Client: The target is a clostridial toxin, or possibly one domain of it: MAWICDEDEVKDFLRRLHSILKSGDEKTTLVIVKENRPGDKTSKFMRQYNITSRIIYEELLKLDITNYSYTDYDDNPRYNGETVWIFGQIFEDIEVYIKLKIRDGRRTVVCLSFHEAEYDLDYPYL

The starting nanobody is: QVQLVESGGGSVQAGGSLRLSCAASGQTSSIYAMGWFRQAPGKEREGVAALLLRDGSTYYADSVKGRFTVSLDNAKNTVYLQMNSLKPEDTALYYCAAANRRTSFRKLKSRADYWGQGTQVTVSA

Computed backbone of the complex, before any changes:
Amino acid sequence: MAWICDEDEVKDFLRRLHSILKSGDEKTTLVIVKENRPGDKTSKFMRQYNITSRIIYEELLKLDITNYSYTDYDDNPRYNGETVWIFGQIFEDIEVYIKLKIRDGRRTVVCLSFHEAEYDLDYPYL
Amino acid sequence: QVQLVESGGGSVQAGGSLRLSCAASGQTSSIYAMGWFRQAPGKEREGVAALLLRDGSTYYADSVKGRFTVSLDNAKNTVYLQMNSLKPEDTALYYCAAANRRTSFRKLKSRADYWGQGTQVTVSA
Repeated sequence: MAWICDEDEVKDFLRRLHSILKSGDEKTTLVIVKENRPGDKTSKFMRQYNITSRIIYEELLKLDITNYSYTDYDDNPRYNGETVWIFGQIFEDIEVYIKLKIRDGRRTVVCLSFHEAEYDLDYPYL
Repeated sequence: QVQLVESGGGSVQAGGSLRLSCAASGQTSSIYAMGWFRQAPGKEREGVAALLLRDGSTYYADSVKGRFTVSLDNAKNTVYLQMNSLKPEDTALYYCAAANRRTSFRKLKSRADYWGQGTQVTVSA
């Protein structure tokens, strides 16, 4: 069940997110999940618009509190209880759905989704 | 509540220029995007240009790229549309629109929360 974190919690997540990304580059700090999914929307979107991991990395560095939409638990049974963070961004005139989590032990950002939003996103701090 | 008032329409010969203004009043701090639309007789209202207020990004319909420029005066809460090299096919009623929510230019028509009453632009051959 999705919820809205308070502003301080979102700012803390964004601070951690940007700190990790700035500690390296897209090859060392960003994992984009594209495997083992029939009809993987992120891979399809990346091919359709020639989006690279570097582009996603740069877009994630632009995120701020006004991009935040909601927080949820990962629906994958292997990661039950892990928190995921949903953001939205206008990229090349497309509202993009972005789903992220942080792996602190590996100091990596995991991008679970980066594709066109199928429904209008809400932005509680916009 | 936001109110939008357009001005600057008129008649001009082909090749001429006009500058449209859209003054916003009321709770304007919540506006995410402002844009211009036009409607010629017997046609659907179509997007012309938009500006996203947060980062100043601008978007244009292909038919007006290079001829029209959208800009913002934050101090006056006014968006302008500079229309150069006008053609008879630019003749239309021009509307200003604003959205309080994140939107792309493509979706601005359906996501706009406020519309002006329109200003007529007539371009004679």

Where do they meet?

Consultant: Numbering each chain sequentially, the site surrounds the toxin's hydrophobic strand residue I90 and acidic loop residue D93. The binder's L52 and R102 rest against I90, while its Y59, S104, F105 and R106 gather at D93. Binder R54 forms a salt bridge with toxin D64, and R111 with E95 and D120. All structures and effects of swaps here are computed, not measured. Each variant is compared with the best design so far, the template.

Client: What does R54→N + F105→Y do?

Consultant: It ranks far worse. In CDR2, asparagine removes the charge that pairs with toxin D64. In CDR3, tyrosine adds a hydroxyl to a residue that holds toxin D93 through its backbone. No reliable pose emerges, and neither swap can be singled out.

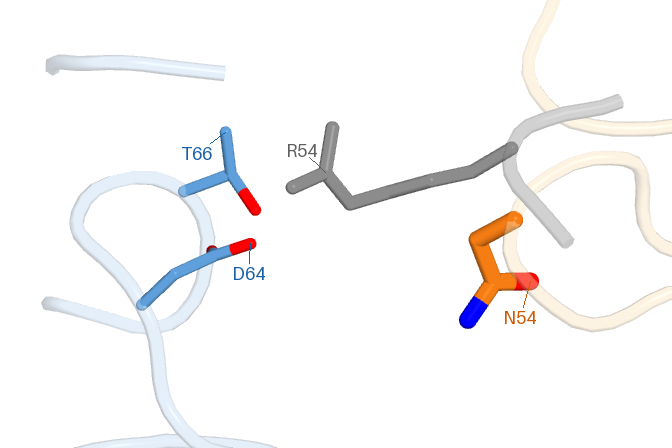
R54→N beside toxin D64 and T66, with the old side chain gray, the new one orange and toxin residues blue. Dashes in these pictures mark polar contacts in a single prediction; some don't hold up in repeat predictions, and the text doesn't count them.

Client: And L52→I + R111→P?

Consultant: Computed binding drops sharply, with no dependable placement. Isoleucine reshapes the CDR2 residue against toxin I90, while proline gives up the salt bridges to E95 and D120 and may distort CDR3.

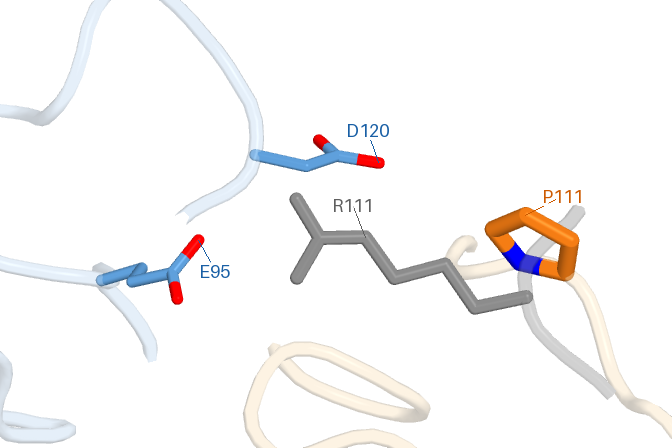
R111→P overlaid on the template's pose, near toxin E95 and D120.

Client: What about A33→V in CDR1?

Consultant: It ranks better and becomes the template. Neither residue touches the toxin consistently, so contacts don't explain the gain. Valine might help support the binding loops.

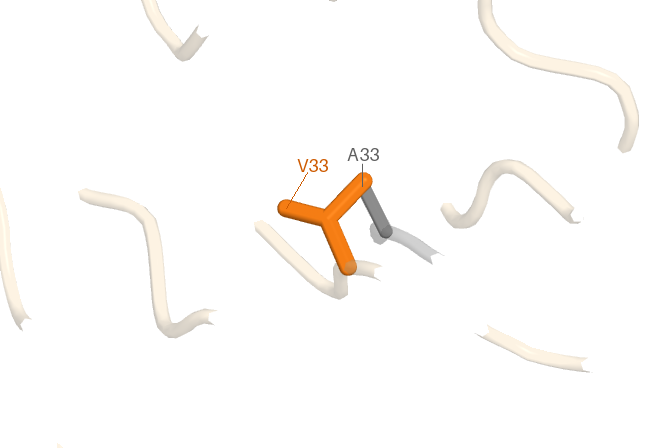
A33→V, with no toxin residue close enough to show.

Client: How does R54→K + S110→E fare?

Consultant: It comes out ahead in the prediction, and both swaps are kept. Lysine retains the salt bridge to toxin D64 but loses arginine's hydrogen bond and packing with T66. Binder position 110, in CDR3, has no lasting contact either way, leaving the source of the gain unclear.

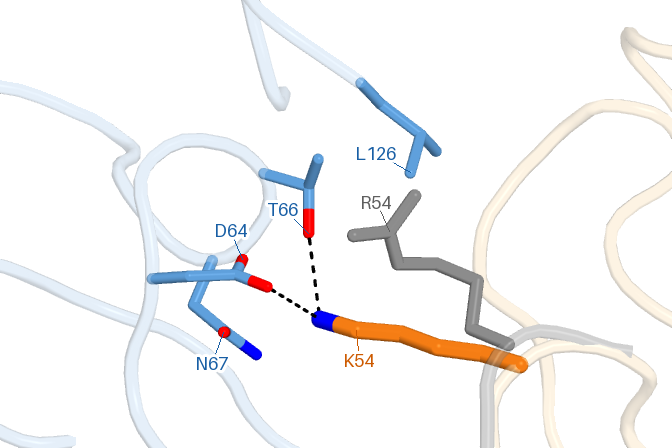
R54→K among toxin D64, T66, N67 and L126.

Client: What happens with R111→M alone?

Consultant: It is predicted to bind far more weakly. The template's arginine pairs with toxin D120, whereas neutral methionine only grazes it. A long side chain apparently cannot stand in for the positive charge.

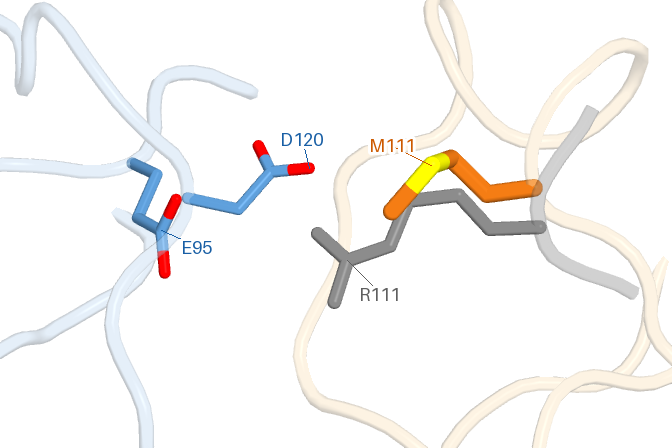
R111→M near toxin E95 and D120.

Client: And R102→Y + T103→F + S104→M in CDR3?

Consultant: That ranks much worse. R102 hydrogen-bonds to toxin T66 and lies against N67, I90 and Y123, while T103 brushes I90 and S104 meets D93. Two new rings and a methionine may crowd this stretch, but the pose is too uncertain to tell.

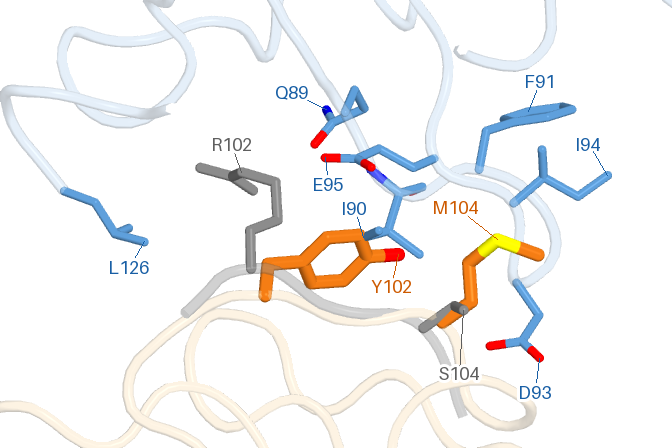
R102→Y + S104→M overlaid on the template's pose, near toxin Q89, I90 and D93.

Client: What about just S104→G?

Consultant: It falls far behind in the prediction, without a settled pose. Glycine removes the side chain resting on toxin D93. It may also loosen the neighboring binder backbone, which hydrogen-bonds to that residue.

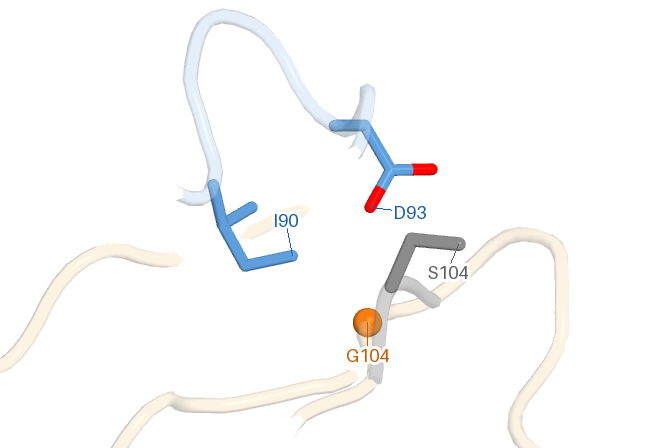
S104→G overlaid on the template's pose, beside toxin I90 and D93.

Client: And F105→A + R111→A?

Consultant: Computed binding goes down steeply, and the binder has no clear placement. Losing the salt bridge to toxin D120 could suffice, judging from R111→M, so the value of the F105 ring remains unknown.

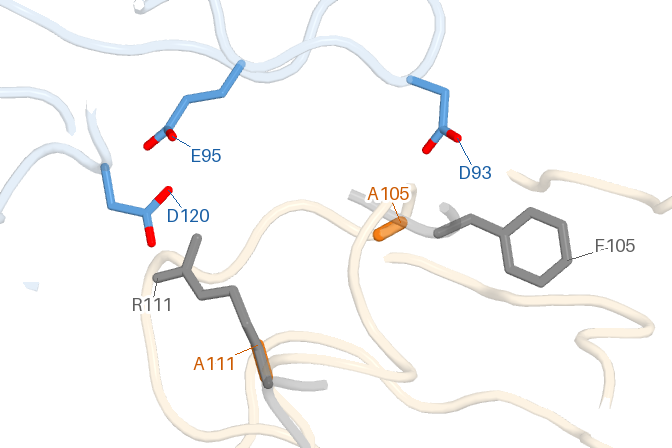
F105→A + R111→A overlaid on the template's pose, with toxin D93, E95 and D120.

Client: Where does Y32→I + Y59→R + F105→Y land?

Consultant: It ranks far worse. The binder loses the rings lying against toxin L126 and D93, at positions 32 and 59 respectively. Arginine might seem suited to acidic D93, but no trustworthy pose shows such a pairing, and the three effects can't be separated.

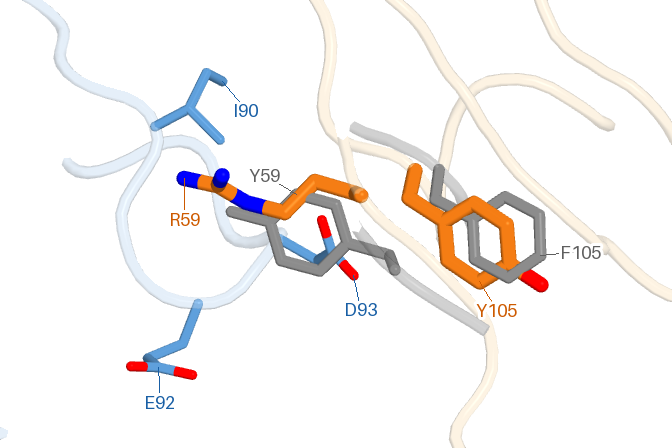
Y59→R + F105→Y near toxin I90, E92 and D93.

Client: What does Y32→F + R102→M give?

Consultant: It is predicted to bind more tightly and is the new template. Without its hydroxyl, the CDR1 ring shifts its contact from toxin L126 to I90. Methionine gives up the hydrogen bonds to toxin T66 and settles against Q89, I90 and Y123. This patch seems to suit nonpolar partners, though either swap could be responsible.

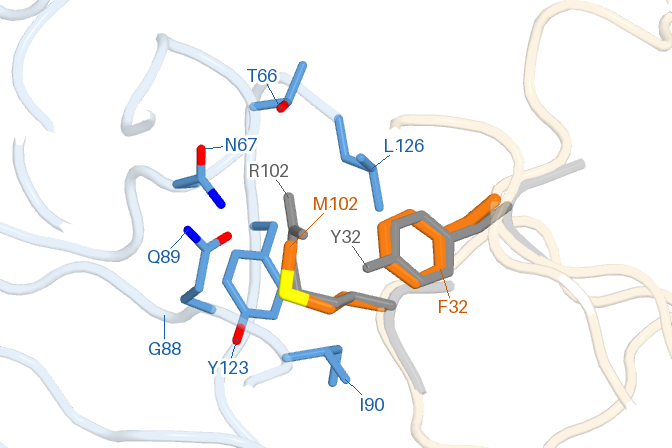
Y32→F + R102→M around toxin T66, Q89, I90, Y123 and L126.

Client: And L52→F + Y59→F + F105→Y?

Consultant: This one ranks worse. F52 still meets toxin I90, Y105 keeps the backbone bond to D93, and binder M102 even gains contact with G88. F59 stays on toxin D93 but loses E92. That loss, or the added bulk at 52 or 105, may be the cost.

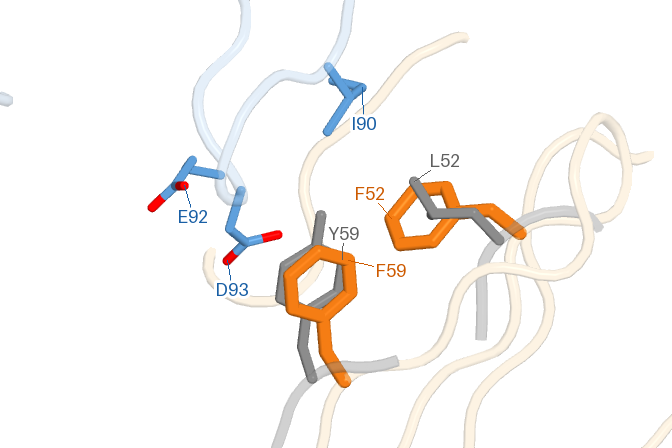
L52→F + Y59→F beside toxin I90, E92 and D93.

Client: How about M34→V + N100→G + S104→T?

Consultant: Computed binding goes up, and all three enter the template. Where serine meets only toxin D93, threonine, with its extra methyl, also reaches I90 and I94. V34 in CDR1 makes no regular contact, position 100 in CDR3 still just skims toxin L126, and M102 loses toxin Q89. Threonine is a plausible cause, but no variant isolates it.

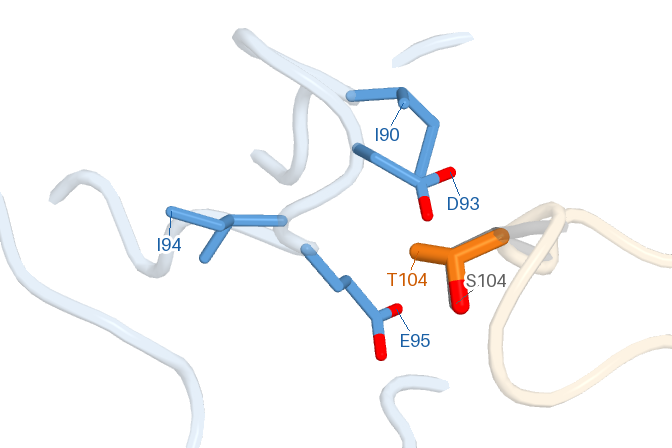
S104→T among toxin I90, D93, I94 and E95.

Client: What about L52→N + M102→L?

Consultant: Predicted binding is much weaker. L102 touches toxin I90 and Y123 as methionine does, but polar N52 hardly reaches I90. That suggests lost hydrophobic packing at 52, although L102 may contribute.

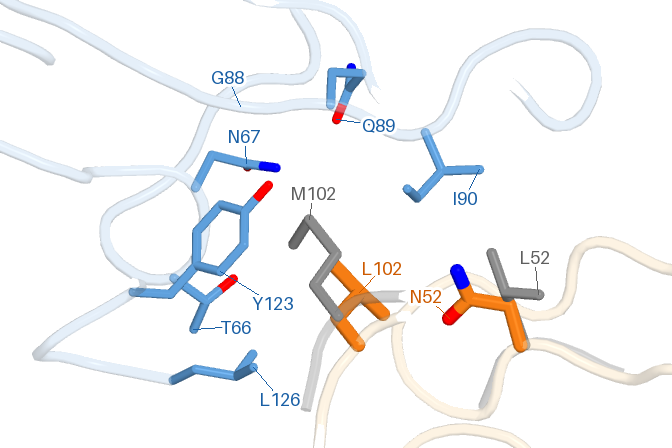
L52→N + M102→L near toxin Q89, I90 and Y123.

Client: And K54→R + M102→L?

Consultant: It comes out behind in the prediction. In this template, K54 pairs with toxin D64 and hydrogen-bonds to T66 and N67. Arginine trades these for a hydrogen bond to Q89 and contact with L126, while L102 again keeps I90 and Y123. The lost salt bridge may matter, but arginine makes it in the starting design, so context seems to count.

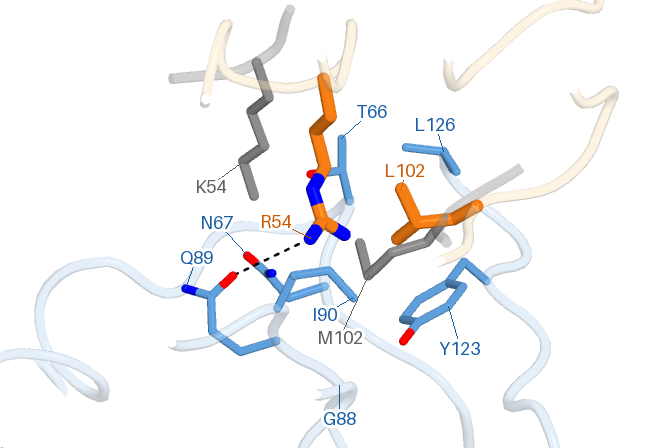
K54→R + M102→L with toxin T66, N67, Q89, I90, Y123 and L126.

Client: How does T103→W + R106→H do?

Consultant: It ranks far worse, with no convincing pose. R106 holds toxin D93 through its backbone and forms a salt bridge with E116. Shorter, mostly neutral histidine is unlikely to keep that bridge, and tryptophan may be too large beside toxin I90.

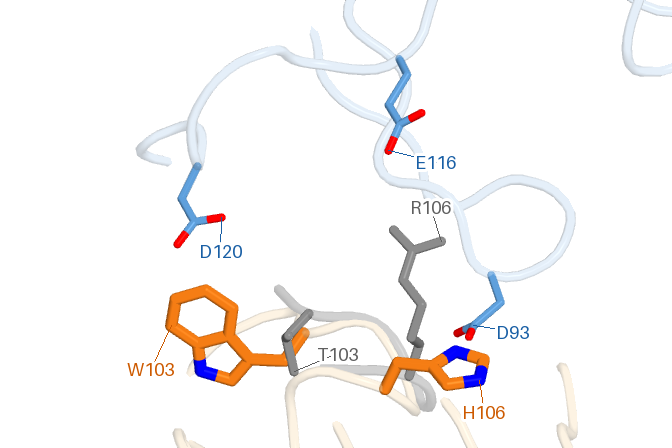
T103→W + R106→H overlaid on the template's pose, near toxin D93, E116 and D120.

Client: And T103→I + T104→Q?

Consultant: Computed binding falls a long way. I103 loses threonine's faint touch on toxin I90, and Q104 also leaves I90, lying along D93, I94 and E95. A new salt bridge from binder R101 to toxin D120 apparently doesn't compensate.

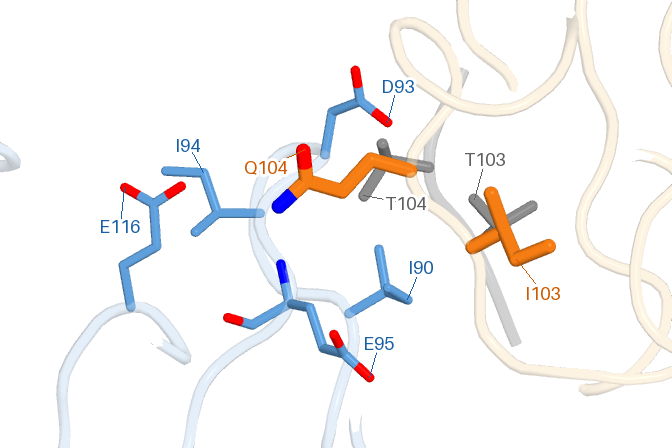
T103→I + T104→Q beside toxin I90, D93, I94 and E95.

Client: Which design is best overall?

Consultant: The one carrying Y32→F + A33→V + M34→V + R54→K + N100→G + R102→M + S104→T + S110→E. It ranks far better than the start, with a confidently predicted interface. Its sequence is: QVQLVESGGGSVQAGGSLRLSCAASGQTSSIFVVGWFRQAPGKEREGVAALLLKDGSTYYADSVKGRFTVSLDNAKNTVYLQMNSLKPEDTALYYCAAAGRMTTFRKLKERADYWGQGTQVTVSA

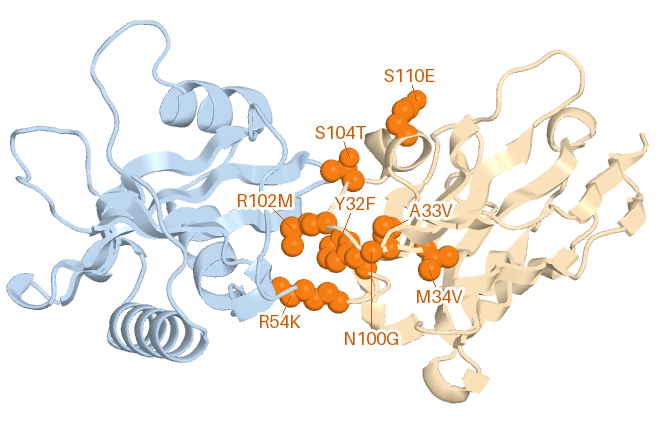
The final complex, with the toxin pale blue, the binder pale orange and changed side chains as orange spheres.

Client: So what does this target want from a binder?

Consultant: The predictions favor nonpolar cover over toxin I90, supplied by binder F32, L52, M102 and the methyl-bearing T104, with F32 extending to L126 and M102 to Y123. At toxin D93, they favor the ring of Y59 and backbone hydrogen bonds from F105 and R106. Around these, positive side chains meet the toxin's acids: K54 with D64, R106 with E116 and, best supported, R111 with D120. Valine at binder position 33 helps without steady contact.

They disfavor removing the charge at 111 or the side chain at 104. Bulky residues at 103 and 104, replacements for L52, and tyrosine at 105 also look unpromising, though those appear only alongside other swaps.